# Side chain by side chain: a nanobody against an HPt domain

The starting design is a 121-residue nanobody that sits across the helices of an HPt domain-containing protein from Bacteroidota. Its long CDR3 loop supplies much of the interface, helped by CDR1, CDR2 and the framework. All structures and binding effects here are computed, not measured.

Target sequence: MLDRVYDLIQLEELSGGDQDFISMMVDTFLEHTPGQLDELIKAQASNDMVTFGAISHKIKPNIDMFGIKKIIQDIRDLEQLGKAGQNNSELQTKLANVEAELIIAFEQLRQR

Starting nanobody: QLQLVESGGGLVQAGGSMRLSCAASGTEIILFMGWHRQAPGKQRELVARIEGEKTYYDDSVKGRFTISRDNTKNTVYLQMNSLKVEDTAVYYCAAITEDGDQYAYTLVLYWGQGTQVTVSS

The two are predicted to dock like this:
Amino acid sequence: MLDRVYDLIQLEELSGGDQDFISMMVDTFLEHTPGQLDELIKAQASNDMVTFGAISHKIKPNIDMFGIKKIIQDIRDLEQLGKAGQNNSELQTKLANVEAELIIAFEQLRQR
Amino acid sequence: QLQLVESGGGLVQAGGSMRLSCAASGTEIILFMGWHRQAPGKQRELVARIEGEKTYYDDSVKGRFTISRDNTKNTVYLQMNSLKVEDTAVYYCAAITEDGDQYAYTLVLYWGQGTQVTVSS
């Protein structure tokens, strides 16, 4: 609670402070992003690096939009590693970081 | 993917009028479009937003600015009347789209390159 991992600065600007719009954007994120994360993890485990790169690319804008800054660079790196077909220890470490931070962000956003 | 191209900015005297255009090109479904502005040394702020038939205006521009949309050209306009020196800024078009392909649903934020509006006294 005290260490919020996300921020709504971009959403507040875009909405002009319209809380119904912000809540719709949060609900959409919570409805779809957990499944994308699950598919990303499955792609790594099955060595499907084309799918891994594609999902990394699709998750990235939402991580940015919700201000989840600690993993912005990690998700960029995951996209590049996926496109390069490099399912190595660096990728696995960064994926674990992304997973851990997103799980915290989901829980915090559900309780707001 | 979506590209946003702003046009119509320039120099105008206080009390004058100017019309900005933002043309969107691409295949994604646009959920809303808006205009934001950033004056030197300030944060970028929402000026006006349009979602379907609904509009929103910042209090500083109400009654002077009008946002409108031409769906046949996929273009959003900002009509700016009774311009003040305080309206001087770079004006950016923004859009949030729905990128819902068969495998993933994603909301994507796009910004244009910006167009300068300078209001001289």
């Amino acid at each position: 609670m005290l260490d919020r991992v996300y921020d709504l600065i971009q959403l507040e600007e875009l909405s002009g402070g319209d809380q119904d719009f912000i809540s719709m954007m949060v609900d959409t994120f919570l409805e779809h992003t957990p499944g994308q994360l699950d598919e990303l993890i499955k792609a790594q485990a099955s060595n499907d690096m084309v799918t891994f790169g594609a999902i990394s690319h699709k998750i990235k804008p939402n991580i940015d939009m919700f201000g989840i800054k600690k993993i912005i660079q990690d998700i960029r790196d995951l996209e590049q590693l996926g496109k390069a077909g490099q399912n190595n220890s660096e990728l696995q470490t960064k994926l674990a970081n992304v997973e851990a931070e997103l799980i915290i962000a989901f829980e915090q956003l559900r309780q707001r | 993917q979506l590209q946003l191209v702003e046009s119509g900015g320039g120099l105008v005297q206080a009390g004058g009028s100017m019309r900005l255009s933002c043309a969107a090109s691409g295949t994604e479904i646009i959920l809303f479009m808006g205009w934001h502005r950033q004056a030197p040394g300030k944060q970028r702020e929402l000026v006006a937003r349009i979602e379907g038939e609904k509009t929103y205006y910042d209090d500083s521009v109400k009654g002077r600015f009008t946002i409108s949309r031409d769906n046949t050209k996929n273009t959003v306009y900002l009509q700016m009347n009774s311009l003040k020196v305080e309206d001087t800024a770079v004006y950016y078009c923004a859009a949030i789209t729905e990128d819902g392909d068969q495998y993933a649903y994603t909301l994507v934020l796009y910004w244009g390159q910006g167009t300068q509006v300078t209001v001289s006294s």

Numbering runs sequentially along each chain, without an antibody scheme. The binder's Phe32, Ile96, Leu107, Leu109 and Trp111 cover a hydrophobic patch formed by target Leu14, Phe21 and Met25. Salt bridges link binder Arg44 to target Glu13, Arg49 to target Asp18, and both Asp99 and Asp101 to target Lys58.

Every change is made to the binder. Each variant is built on, and compared with, the best design so far, called the baseline.

## 1. Leucine in place of Phe32

If leucine in place of Phe32 is tested, it is expected to come out behind the baseline. The original ring rests against target Phe21, and a smaller side chain may cover it less well, though the variant cannot be placed reliably enough to tell. Phe32 stays.

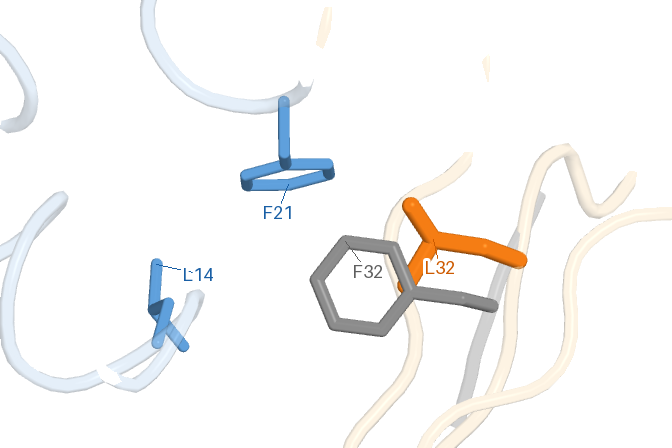
Leucine (orange) in place of binder Phe32 (gray), with target Leu14 and Phe21 (blue). The close-ups each come from a single predicted structure, whose polar contacts are dashed; a bond that most other predictions lack is treated as absent in the text.

## 2. Leucine in place of Phe32, tryptophan in place of Ala104

With leucine at 32 and tryptophan at 104, predicted affinity probably sinks below the baseline. Binder Ala104 lies against target Gln36, where a bulky ring might be hard to fit. The modelled pose is uncertain, however, and neither change is kept.

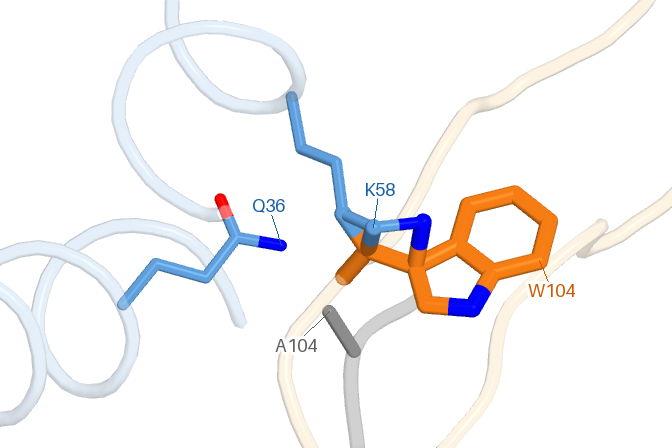
Tryptophan in place of binder Ala104, with target Gln36 and Lys58.

## 3. Glutamate in place of Ile96

In our computational screen, glutamate in place of Ile96 is predicted to weaken binding sharply. This CDR3 isoleucine touches target Met25. No trustworthy pose emerges, but burying a charge against a hydrophobic patch is a plausible cost. Ile96 stays.

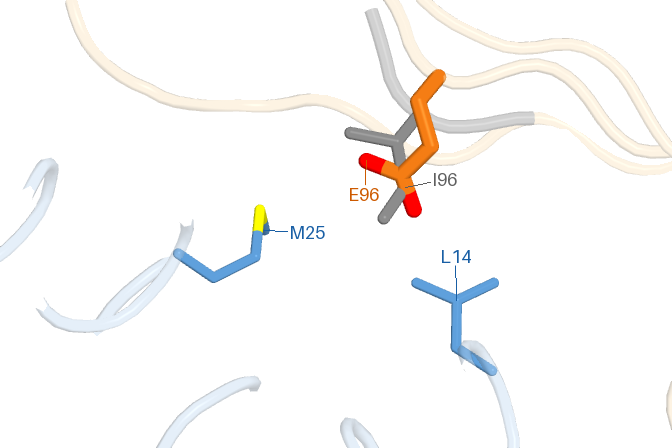
Glutamate in place of binder Ile96, with target Leu14 and Met25.

## 4. Serine in place of Thr106

Honestly, serine in place of Thr106 looks like a large improvement in the predictions. The CDR3 threonine only grazes target Gln36, Lys58 and Asn62, whereas serine hydrogen-bonds to the backbone of Lys58. Shedding a methyl group may let the hydroxyl approach the helix.

Binder Tyr103 also gains contact with target Gly35 and a backbone hydrogen bond to Gln36, and binder Ile96 reaches target Leu14. Binder Asp101 loses its salt bridge and Ala104 its packing. Ser106 joins the baseline.

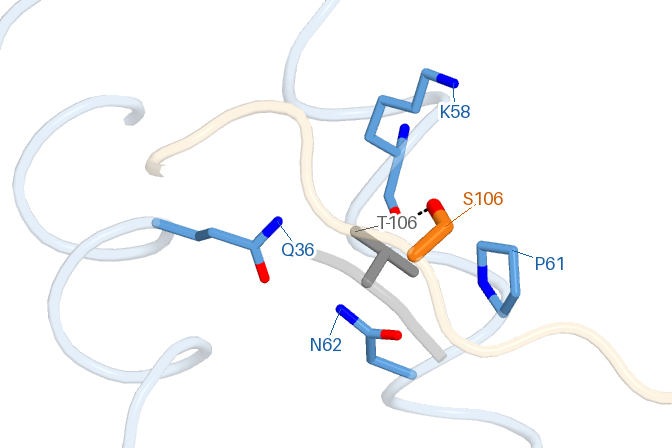
Serine in place of binder Thr106, with target Gln36, Lys58, Pro61 and Asn62.

## 5. Methionine in place of Ile96, leucine in place of Asp99

The variant with methionine at 96 and leucine at 99 looks like a far worse binder than the baseline, as modelled. Methionine keeps target Met25 and Met65 but misses Leu14, which binder Trp111 also leaves. Leucine cannot replace the salt bridge to target Lys58 and finds no lasting partner. Either change could be responsible, and both are dropped.

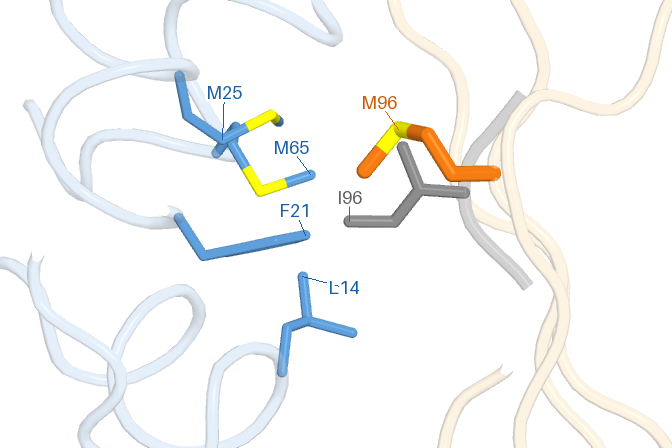
Methionine in place of binder Ile96, with target Leu14, Phe21, Met25 and Met65.

## 6. Tryptophan in place of Asp99, asparagine in place of Tyr105

If tryptophan at 99 and asparagine at 105 are tested together, they are predicted to finish far behind the baseline. Tryptophan leans on target Lys58 without pairing its charge. Asparagine gives up tyrosine's packing against target Thr28 and His32, along with backbone hydrogen bonds to Gln36 and Asn62. The pair seems to loosen CDR3 and is discarded.

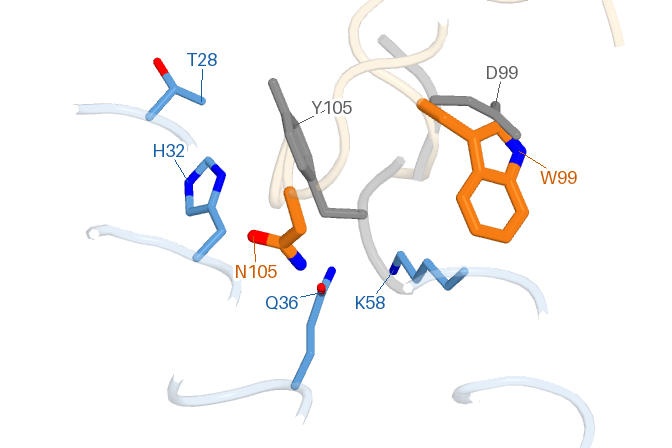
Asparagine in place of binder Tyr105 and tryptophan in place of Asp99, with target Thr28, His32, Gln36 and Lys58.

## 7. Leucine in place of Phe32, with Ser106 present

On the Ser106 baseline, our screen predicts that leucine in place of Phe32 weakens binding greatly. Leucine still meets target Phe21, while binder Tyr103 loses its backbone hydrogen bond to target Gln36. These contacts hardly explain so large a drop. Phe32 is retained.

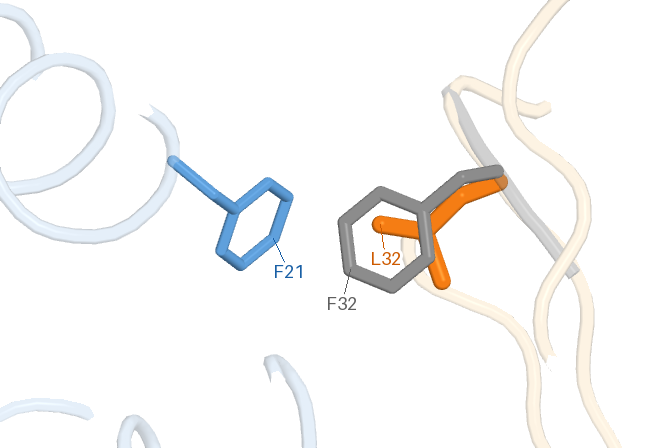
Leucine in place of binder Phe32, with target Phe21.

## 8. Histidine in place of Tyr56, asparagine in place of Ala94

Histidine at 56 with asparagine at 94 looks, by prediction, like a wash. In CDR2, tyrosine's packing and hydrogen bond at target Gly16 give way to histidine's contact with Asp18 in the same target loop, perhaps an even trade. Binder position 94 only brushes target Leu14 either way. Neither change is kept.

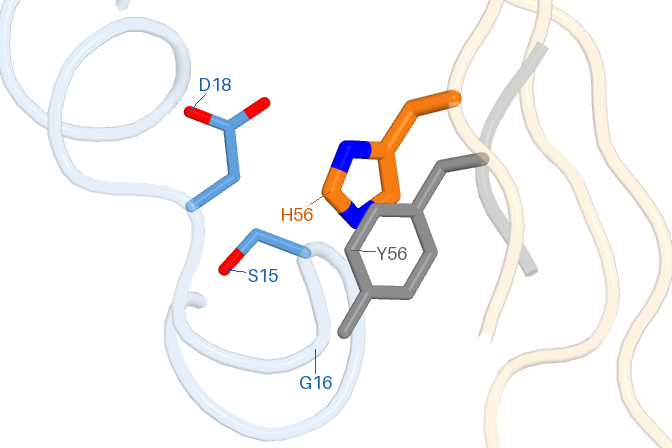
Histidine in place of binder Tyr56, with target Ser15, Gly16 and Asp18.

## 9. Glycine in place of Ala104

With glycine in place of Ala104, the modelled variant looks like a better binder than the baseline. Neither residue does more than skim target Gln36 and Lys58, but the neighbors shift. Binder Asp101 regains its salt bridge to target Lys58, and binder Asp99 adds a backbone hydrogen bond to that lysine, while binder Tyr103 lets go of target Gly35, Gln36 and Glu39. Glycine's flexibility may help the loop close around the lysine. Gly104 is carried forward.

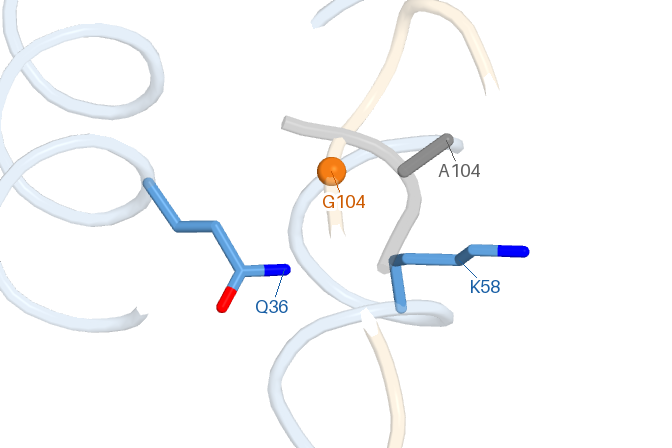
Glycine in place of binder Ala104, with target Gln36 and Lys58.

## 10. Isoleucine in place of Tyr105

If isoleucine in place of Tyr105 is tested, it is expected to come out level with the baseline. It loses target Thr28 but keeps the His32 contact and the backbone hydrogen bonds to Gln36 and Asn62, suggesting that the aromatic ring is dispensable. The baseline is unchanged.

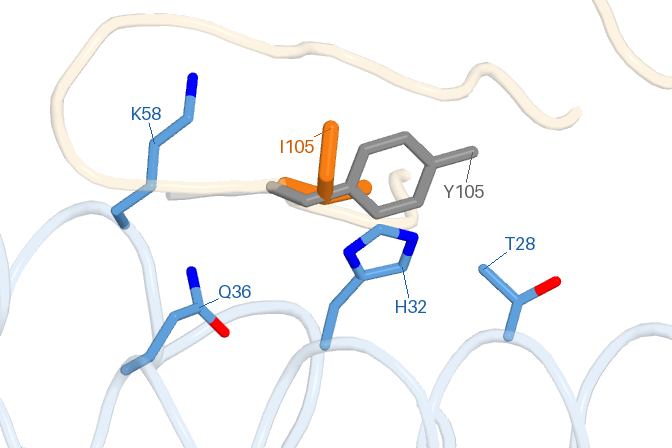
Isoleucine in place of binder Tyr105, with target Thr28, His32, Gln36 and Lys58.

## 11. Tyrosine in place of Ser106

With tyrosine in place of Ser106, computed affinity probably falls below the baseline. The ring lies against target Gln36, Lys58 and Ile59, but serine's hydrogen bond disappears, as does the backbone hydrogen bond from binder Asp99. Added bulk appears to be a poor substitute for a close polar fit. Ser106 stays.

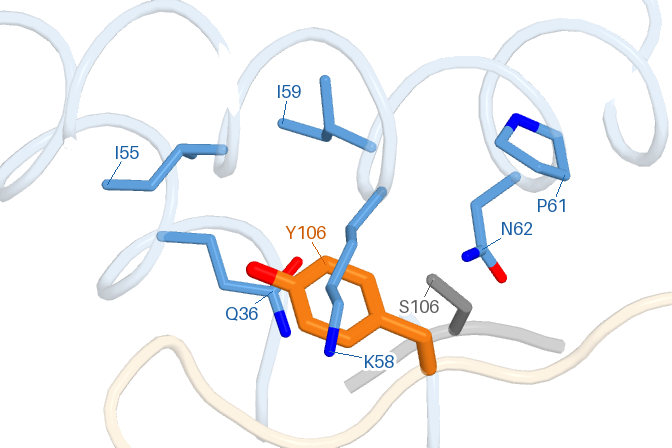
Tyrosine in place of binder Ser106, with target Gln36, Ile55, Lys58, Ile59, Pro61 and Asn62.

## 12. Tryptophan in place of Phe32, glycine in place of Leu107

In our screen, tryptophan at 32 with glycine at 107 is predicted to weaken binding. Tryptophan reaches target Leu14 as well as Phe21. Glycine preserves the backbone hydrogen bond to target Asn62 but has no side chain to cover Met25 and Thr28. That gap is a plausible cause, although neither change is tried alone. Both are dropped.

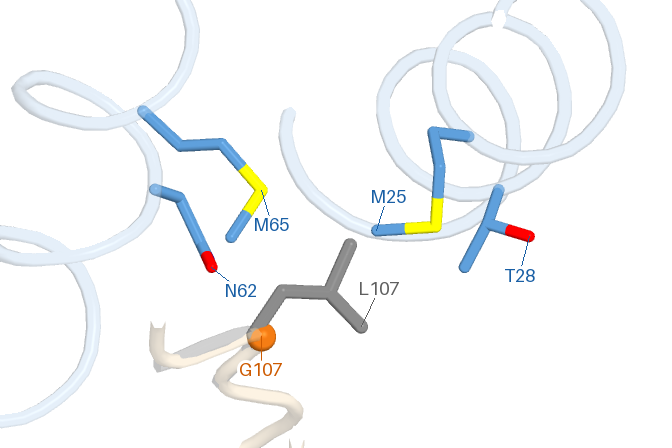
Glycine in place of binder Leu107, with target Met25, Thr28, Asn62 and Met65.

## 13. Leucine in place of Phe32, with Gly104 and Ser106 present

Honestly, leucine in place of Phe32 now looks like an improvement in the predictions. It touches target Ser15 as well as Phe21. Binder Lys54 gains a salt bridge to target Asp18, and binder Glu51 meets target Phe21, though close to Asp18's like charge. Binder Arg44 and Trp111 lose target Glu13.

Only Gly104 separates this sequence from variant 7, so a CDR3 residue seems to alter what fits in CDR1, perhaps by changing how the nanobody sits. Leu32 enters the baseline.

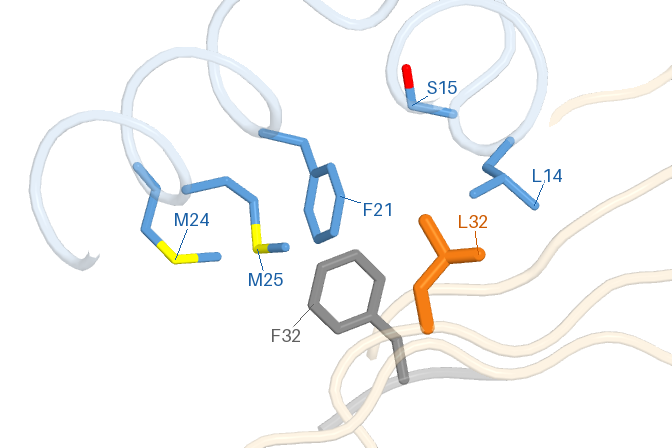
Leucine in place of binder Phe32, with target Leu14, Ser15, Phe21, Met24 and Met25.

## 14. Valine in place of Ile96

With valine in place of Ile96, the variant looks computationally like a worse binder than the baseline. Both side chains touch target Leu14, Phe21 and Met25, so the contacts offer no clear explanation. The shorter valine may fill the space less snugly. Ile96 stays.

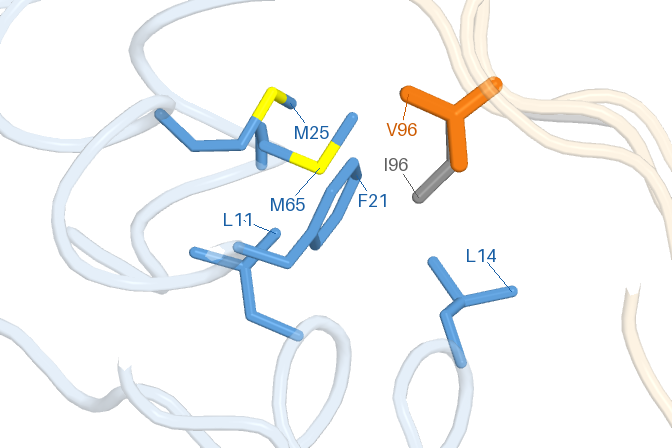
Valine in place of binder Ile96, with target Leu11, Leu14, Phe21, Met25 and Met65.

## 15. Valine in place of Ile96, asparagine in place of Val108

If valine at 96 is tested with asparagine at 108, the pair is predicted to finish level with the baseline. Position 96 keeps its partners, and position 108 still rests on target Pro61. Comparison with variant 14 suggests that asparagine offsets valine's cost, but the contacts do not show how. Neither is adopted.

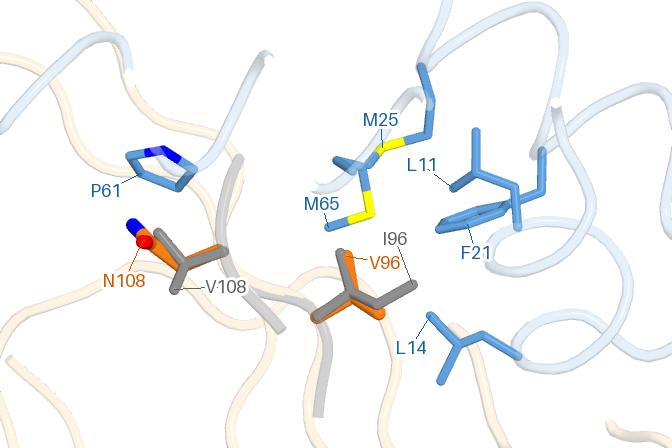
Valine in place of binder Ile96 and asparagine in place of Val108, with target Leu11, Leu14, Phe21, Met25, Pro61 and Met65.

## 16. Alanine in place of Glu51, isoleucine in place of Tyr105

With alanine at 51 and isoleucine at 105, predicted affinity probably rises above the baseline. In CDR2, alanine keeps contact with target Phe21 while removing a negative charge beside Asp18. Isoleucine again loses target Thr28 but holds His32 and its backbone hydrogen bonds. Binder Lys54 adds a salt bridge to target Asp20, and binder Leu31 reaches target Phe21.

Relief of repulsion is an appealing explanation, but neither change is isolated on this baseline. Both are carried forward.

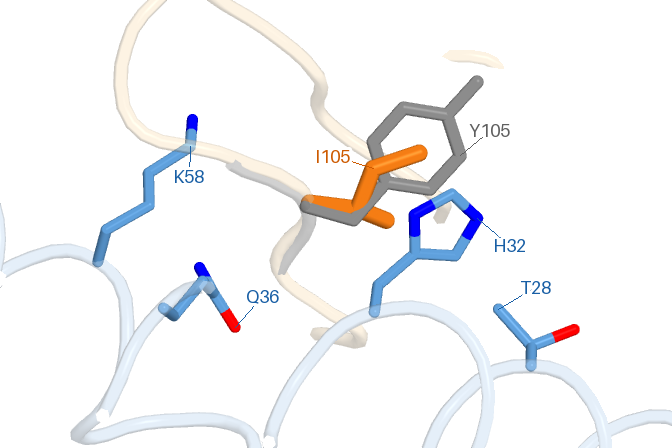
Isoleucine in place of binder Tyr105, with target Thr28, His32, Gln36 and Lys58.

## 17. Valine in place of Leu109

Our screen predicts that valine in place of Leu109 leaves binding about the same. This CDR3 position still touches target Gln10 and Leu14 and adds Met65, so a smaller hydrophobic side chain seems adequate. Leu109 remains.

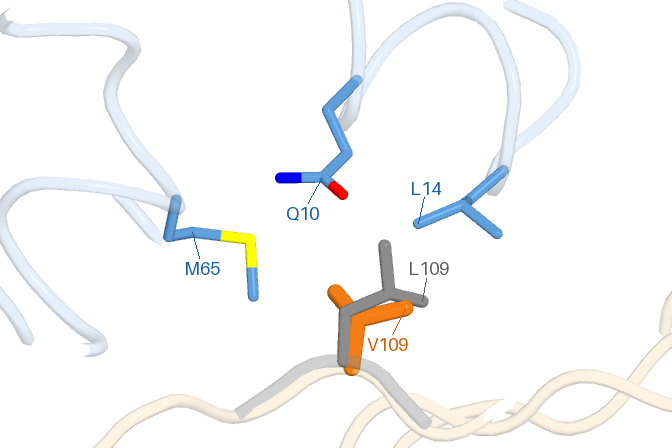
Valine in place of binder Leu109, with target Gln10, Leu14 and Met65.

## 18. Alanine in place of Arg49, isoleucine in place of Leu109

Frankly, alanine at 49 with isoleucine at 109 looks like a wash in the modelling. Alanine forfeits the salt bridge to target Asp18 and the hydrogen bond to Ser15's backbone. Meanwhile isoleucine adds target Met65, and binder Leu31 and Leu32 reach target Met25 and Leu14, respectively. New packing may balance the polar losses. Neither change is kept.

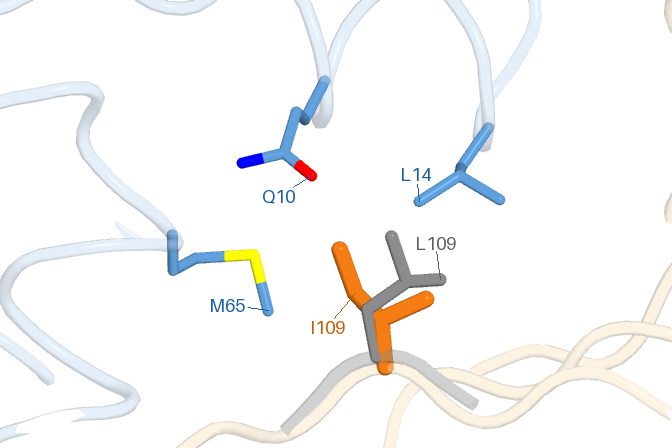
Isoleucine in place of binder Leu109, with target Gln10, Leu14 and Met65.

## 19. Asparagine in place of Lys54

With asparagine in place of Lys54, the modelled variant looks like neither a better nor a worse binder than the baseline. The salt bridges to target Asp18 and Asp20 vanish without a stable replacement, so the contacts leave the tie unexplained. Such bridges can contribute little when water competes for the charges. Lys54 stays.

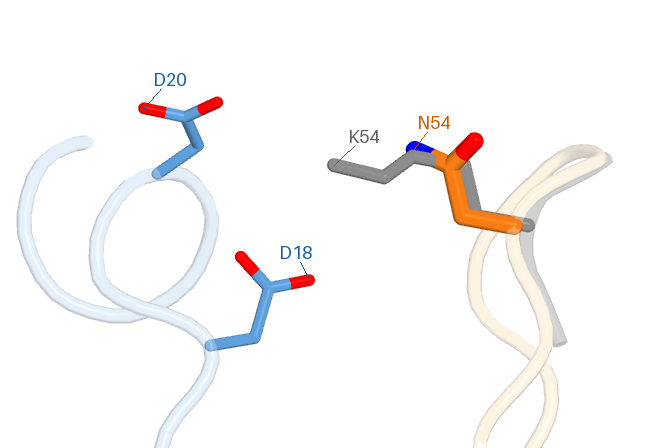
Asparagine in place of binder Lys54, with target Asp18 and Asp20.

## The best design

Variant 16 is the overall best, with a confidently modelled interface and far better predicted binding than the start. It carries Leu32, Ala51, Gly104, Ile105 and Ser106.

Final nanobody: QLQLVESGGGLVQAGGSMRLSCAASGTEIILLMGWHRQAPGKQRELVARIAGEKTYYDDSVKGRFTISRDNTKNTVYLQMNSLKVEDTAVYYCAAITEDGDQYGISLVLYWGQGTQVTVSS

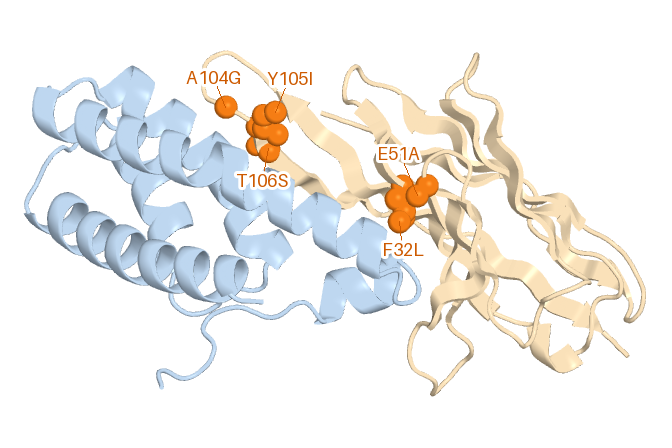
The whole final complex, with the target pale blue, the binder pale orange and side chains that differ from the start as orange spheres.

## What this target wants

The predictions favor hydrophobic cover over target Leu14, Phe21, Met25 and Met65, centered on binder Ile96 and Leu107. Binder position 109 tolerates other branched hydrophobic residues. Position 32 depends on context: leucine beats phenylalanine only on the baseline carrying both Gly104 and Ser106.

Around target Lys58, they favor a close-fitting CDR3, with aspartates at 99 and 101, glycine at 104 and a small hydrogen-bonding serine at 106. Binder position 105 accepts tyrosine or isoleucine against target His32, while its backbone bonds to target Gln36 and Asn62. Near target Asp18, the favored design has a small neutral residue at binder position 51, and the neighboring salt bridges appear negotiable.

The predictions argue against a negative charge at binder position 96, shortening that residue alone, or adding bulk at 106. They also disfavor the paired changes that remove Asp99's charge or Leu107's side chain, although the blame there cannot be pinned on one residue.